Side chains at a minibinder's interface with a Frankiaceae pyrophosphorylase

The target is a pyrophosphorylase from Frankiaceae, or possibly one domain of it. Its binding site is largely helical and mixes leucines and aromatic residues with polar and charged ones.

Target sequence: MRTVTTPAAMQAAARMGQLLPGLQTTAMNLINHGNTLADPRNWEGPKAQIFRGQIWPEVQHALTDLHSNLTELARGITEINRRTAAAGS

Starting binder, 68 residues: SELDNLDTDEAFERAADEAAASLPPDSPFSLLARYAKAVRDDVDDPEFKRSVRRDTKEAMRQLKELEQ

In silico complex, binder last:
């Protein structure tokens, strides 16, 4: 693979690498909060049943996908940095 | 302080409602807005309400920053 590193590309990779851990943490926190609410041992009643049945499944799926996509993006950034360092040496 | 809190919460809810109306239902912003609104309206535990509002706002901010 040829080197594709430019100053702009290096800045973008660094910015994304700094932003990703925070968003991964925030996404996991939101998943944990929603799973706590969806557990009938923690919250029960007509509104809890609506949350569990109609709201949380869609949101949980989206947050889980987001977290997985962020993990893959982080691996991609690490690989780009590894290839760039190897080529520049 | 109380006016700041009410203003912030109302402003967030209005922005979330507008995003949900104008964005696809599977947009991350729309989904986060619906989650935050459901917790705000339906959950009685103030600590959970506060935590979800905080983390939802932070997630939206972080997603917007990634759009750059």

All structures and binding outcomes here are computed predictions, not assay measurements. Each mutant is built on and compared with the parent sequence, meaning the best design so far.

Would P28I with A59Q give a better predicted binder than the starting one?

Result: Yes, a far better one. In helix 2, I28 rests against target A62, where proline had no steady contact. In helix 3, Q59 reaches farther than alanine, hydrogen bonding to the backbone of target L23 and meeting target T26, A27, L30 and L66. Better filling of space may outweigh lost contacts at binder L31 and A38. Both substitutions carry forward, their contributions unresolved.

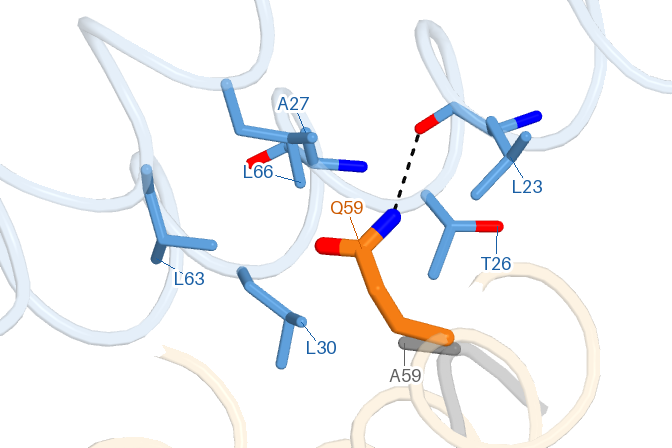
A59Q near target L23, T26, A27 and L30, with the old side chain gray, the new orange and target residues blue. Throughout, dashed lines are the polar contacts of just the one model drawn; the text counts only contacts that most of the models share.

Is L31M with D55F predicted to be beneficial, detrimental or neutral?

Result: Strongly detrimental. In the parent, L31 lies against target E58 and V59, while D55 touches target L30 and hydrogen bonds to target H33. Phenylalanine cannot make that bond, a possible cause, but the mutant cannot be placed reliably.

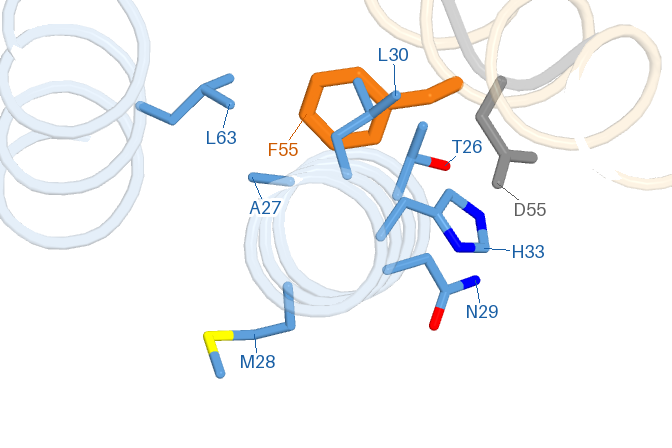
D55F overlaid on the parent's pose, near target T26, L30 and H33.

In what direction, if any, would Y35I with F48Y move predicted binding?

Result: Sharply downward. The parent's Y35 hydrogen bonds to the backbone of target L30 and G34 and nestles among target F51, W56 and V59. Its F48 covers target H33, T36 and L37. Losing the ring at 35 may leave a gap, though the mutant's pose is uncertain.

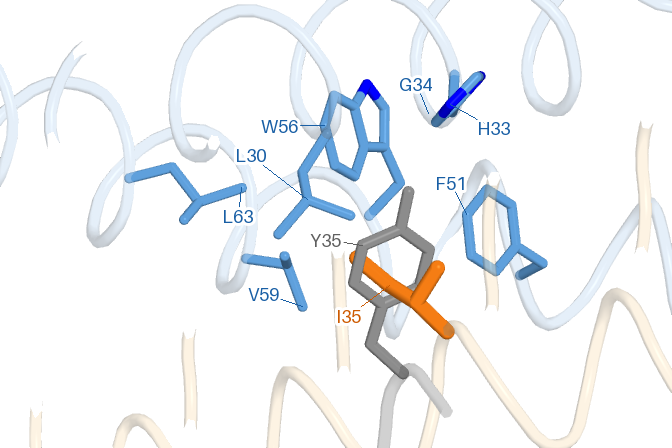
Y35I among target L30, G34, F51, W56 and V59.

For modelled binding, is E13D with E67L an upgrade or a downgrade?

Result: An upgrade. Binder position 13, in helix 1, gets a shorter acid, and 67, in helix 3, loses its charge. Neither touches the target steadily before or after, so contacts do not explain the gain. Both substitutions join the parent sequence.

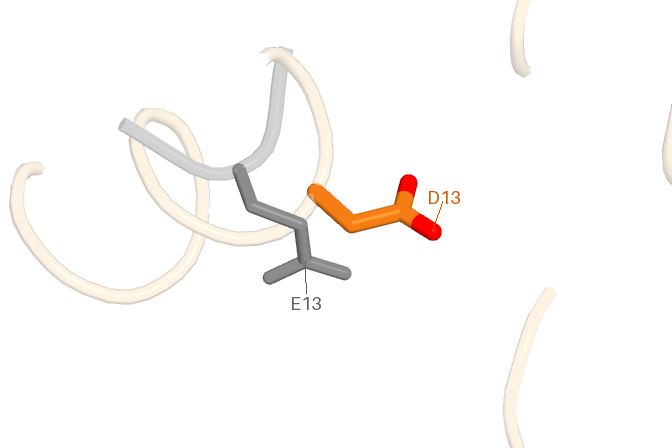
E13D, with no target residue close enough to draw.

Does R34L with E65D cost anything in predicted binding?

Result: Yes, some binding is lost. Leucine at binder position 34 gives up arginine's salt bridge to target E58. The shorter D65 only grazes target L19, which glutamate lay against, and binder L66 loses its contact there too. Either substitution could be responsible.

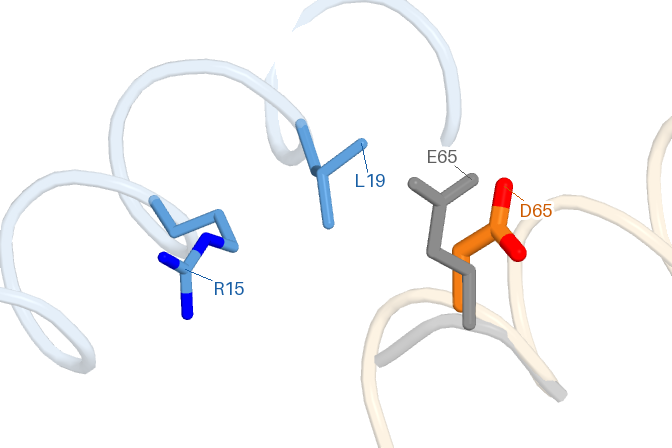
E65D beside target R15 and L19.

Is the V39A, D55L mutant expected to bind more tightly than the parent sequence?

Result: No, much less tightly. The parent's V39 only brushes target L37, whereas D55 hydrogen bonds to target H33. No dependable pose emerges, but a second setback with a nonpolar residue at 55 suggests that bond matters.

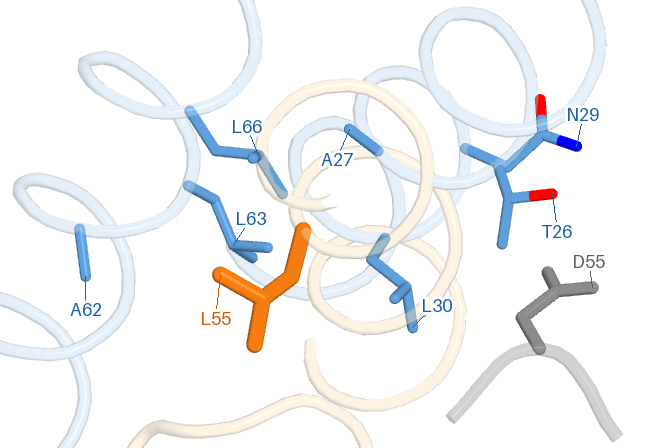
D55L overlaid on the parent's pose, near target T26, N29 and L30.

Would L32Q with Q62W give a better predicted binder?

Result: No, a far worse one. Binder Q32 brings a polar group against target L63, which leucine hardly reached. Binder W62 spreads over target L19, G22 and L23 but loses glutamine's hydrogen bond to target T26. Binder Q59 also loses its bond to the target L23 backbone, perhaps displaced by the bulky ring.

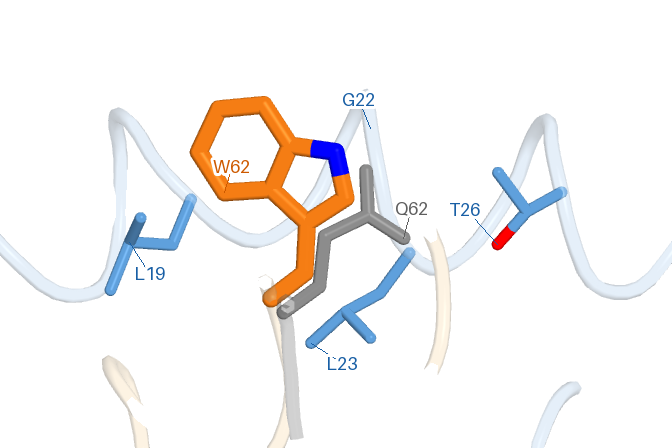
Q62W beside target L19, G22, L23 and T26.

Which label fits the prediction for L32I with L63Y: beneficial, detrimental or neutral?

Result: Detrimental, by a wide margin. Binder I32 gains contact with target L63. However, tyrosine at binder position 63 keeps only target L66 of leucine's two partners, losing target L23, and Q59's bond to that residue disappears. The ring may fit poorly here.

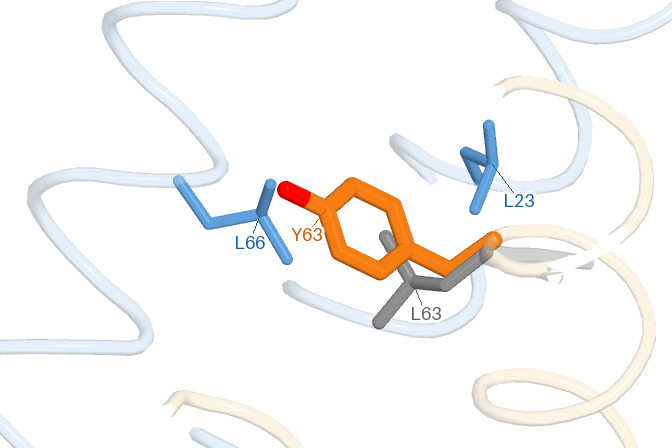
Binder L63Y beside target L23 and L66.

Which way, if any, would S51M with L63P move computed binding?

Result: Steeply downward. Binder M51 meets target H33 more fully than serine did, but P63 loses leucine's contacts with target L23 and L66. Proline lacks the backbone NH that a helix uses, so it may also distort helix 3, where several neighboring contacts shift.

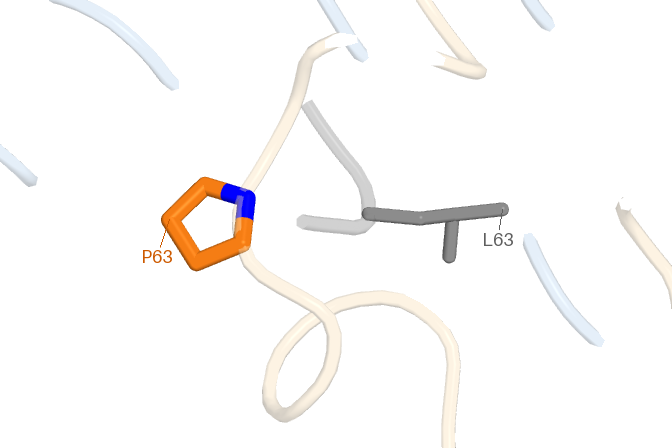
L63P, with the old binder overlaid on the new pose and no target residue near enough to draw.

Is Q59D with L66I a predicted upgrade or downgrade?

Result: A large downgrade. The parent's Q59 hydrogen bonds to the target backbone at L23 and A27, and its L66 sits against target M16, L19 and L23. Aspartate is shorter, charged and lacks glutamine's hydrogen bond donor, while isoleucine branches closer to the backbone than leucine. Without a trustworthy pose, either explanation is tentative.

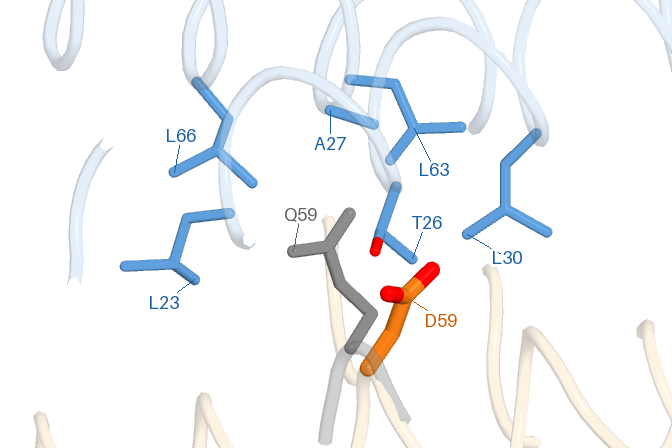
Q59D overlaid on the parent's pose, near target L23, T26, A27 and L30.

Does D42N with F48Q carry a cost in modelled binding?

Result: Yes, binding drops. Binder N42 still touches target W43 and K47 but cannot keep aspartate's salt bridge to the lysine. Binder Q48 merely skims target T36 and L37, where phenylalanine covered both and H33. Lost charge pairing and lost nonpolar contact may both contribute.

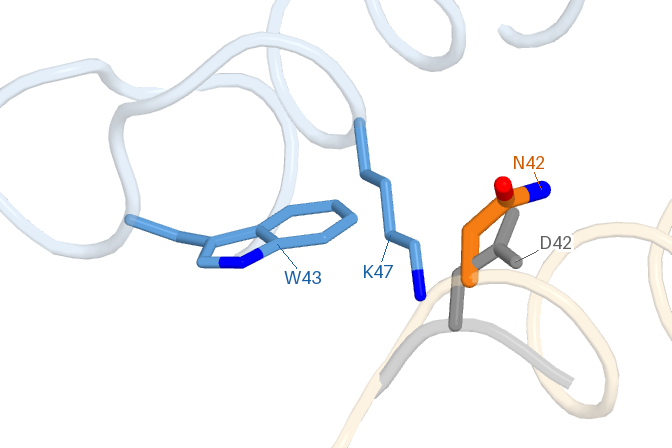
D42N beside target W43 and K47.

Is the Y35F, R54E mutant predicted to bind more tightly than its parent?

Result: No, far less tightly. Binder F35 keeps the ring contacts but, lacking a hydroxyl, loses the hydrogen bonds to target L30 and G34. Binder position 54 reverses charge, with no steady target contact before or after. This pair cannot tell us which change does the damage.

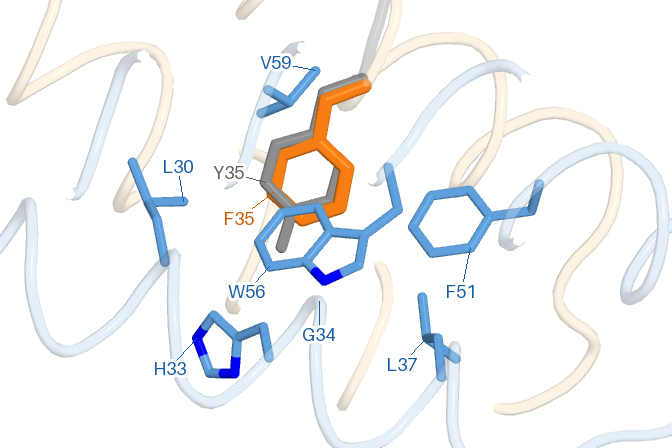
Y35F among target L30, G34, F51 and W56.

Would ordering L32Y with F48W be expected to yield a better binder?

Result: No, a much worse one. Binder Y32 presses on target L30 and L63, which leucine scarcely touched, and W48 retains phenylalanine's partners, target H33, T36 and L37. These contacts do not explain the drop, though the larger rings may be hard to accommodate.

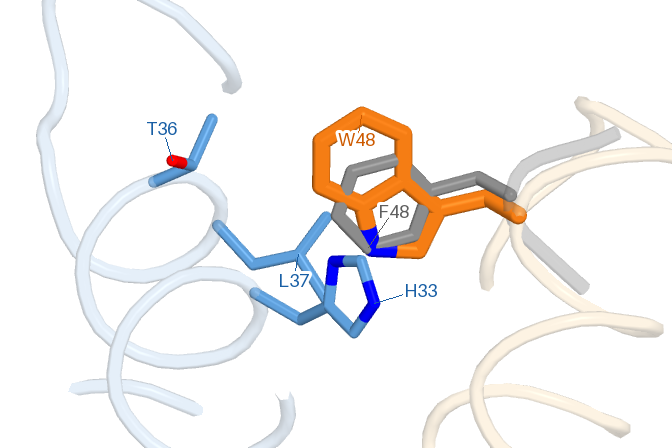
F48W against target H33, T36 and L37.

Is the computed effect of S51N with Q62L beneficial, detrimental or neutral?

Result: Beneficial. Binder N51, like serine, only grazes target H33. Binder L62 gives up the hydrogen bond to target T26 and lies against target G22 and L23. Leucine plausibly suits this nonpolar patch, although its effect is not isolated. Both substitutions enter the parent sequence.

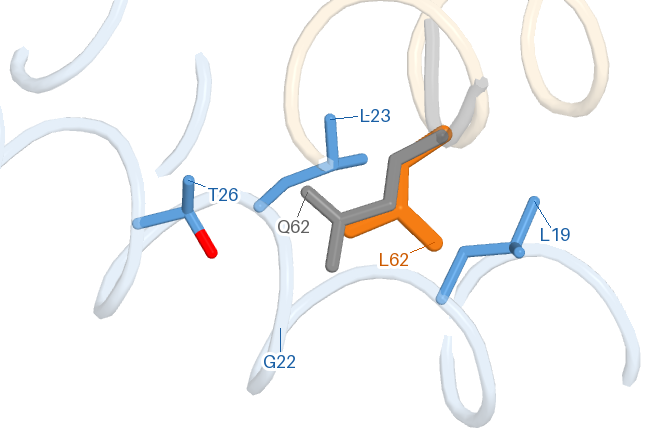
Q62L beside target L19, G22, L23 and T26.

In what direction, if any, would Y35F with Q59L shift predicted binding?

Result: It stays about level. Both binder positions lose their hydrogen bonds to the target backbone, but F35 keeps the ring contacts and L59 fits against target L23, T26, L30 and L66. Those bonds therefore seem dispensable in this setting. Leucine may compensate for them, or R54E may have driven the earlier Y35F loss. The parent keeps Y35 and Q59.

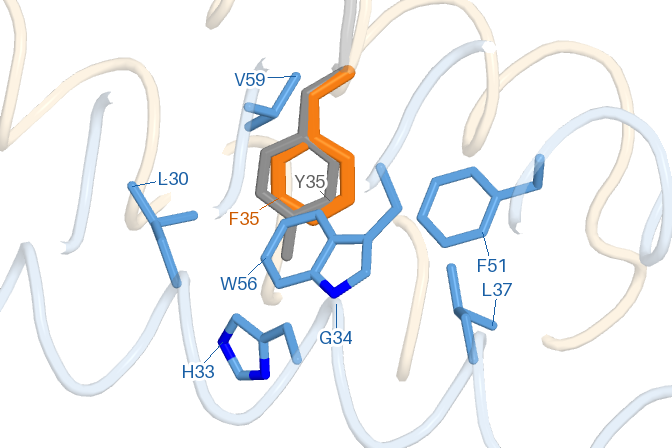
Y35F surrounded by target L30, H33, G34, F51, W56 and V59.

For predicted binding, is L62I with L66S an upgrade or a downgrade?

Result: A downgrade. Binder I62 keeps leucine's partners and adds target L19, but the small, polar S66 largely abandons target M16, L19 and L23. Uncovering that hydrophobic patch is a likely cost, and binder Q59 also loses its backbone bond to target L23.

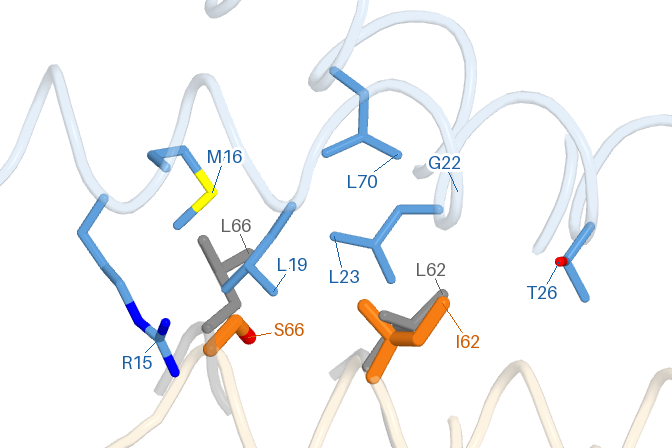
L62I and L66S near target M16, L19, G22 and L23.

Does R34E with Y35W sacrifice any expected binding?

Result: Yes, a great deal. Binder R34, only lightly touching target E58 in this parent, becomes an acid that brushes target I55 and might be repelled by E58. Binder W35 keeps tyrosine's neighbors without its hydrogen bonds. Since phenylalanine can be tolerated there, ring size or the charge reversal may matter more than those bonds.

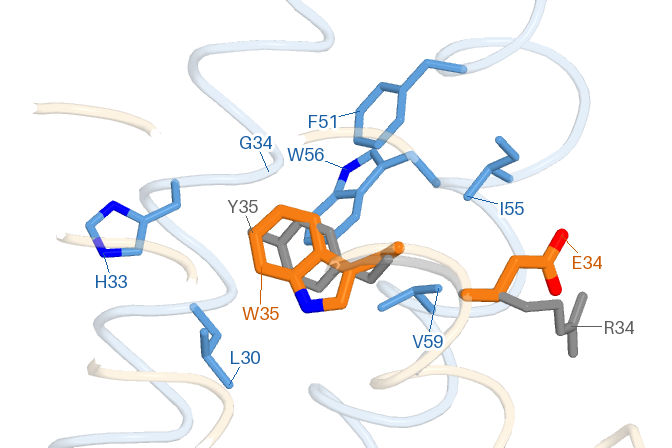
Y35W and R34E near target L30, G34, F51, I55 and W56.

The best design overall carries E13D, P28I, S51N, A59Q, Q62L and E67L, and is predicted to bind far better than the start.

Final sequence: SELDNLDTDEAFDRAADEAAASLPPDSIFSLLARYAKAVRDDVDDPEFKRNVRRDTKEQMRLLKELLQ

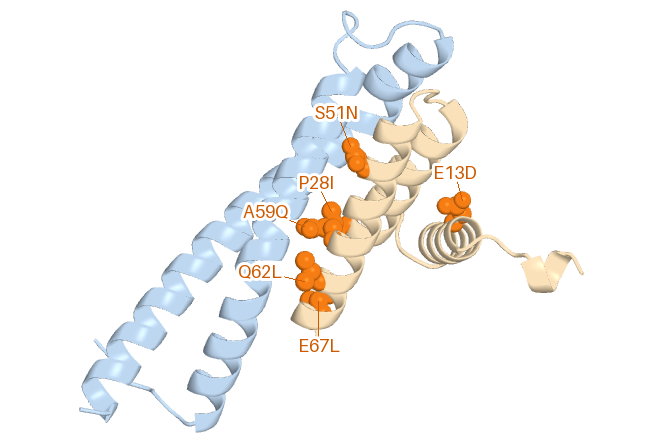
The whole final complex, with the target pale blue, the binder pale orange and side chains that differ from the start as orange spheres.

On binder helix 2, the predictions favor tyrosine at 35, set among target L30, G34, F51, W56 and V59, with phenylalanine tolerated alongside Q59L. Around it they favor hydrophobic I28 and L31 near target A62 and V59, an acid at 42 facing target K47, and arginine at 34 near target E58.

On binder helix 3, they favor phenylalanine at 48 over target H33, T36 and L37, aspartate at 55 bonding to target H33, and glutamine at 59 reaching target L23 through L30, or leucine there when paired with F35. Leucines at binder positions 62, 63 and 66 cover the nonpolar surface around target M16, L19 and L23.

The predictions argue against larger rings at binder positions 32, 35, 48, 62 and 63, nonpolar residues at 55, aspartate at 59, proline at 63, and polar replacements at 48 or 66. Because every mutant changes two residues, each of these single-position preferences remains an inference.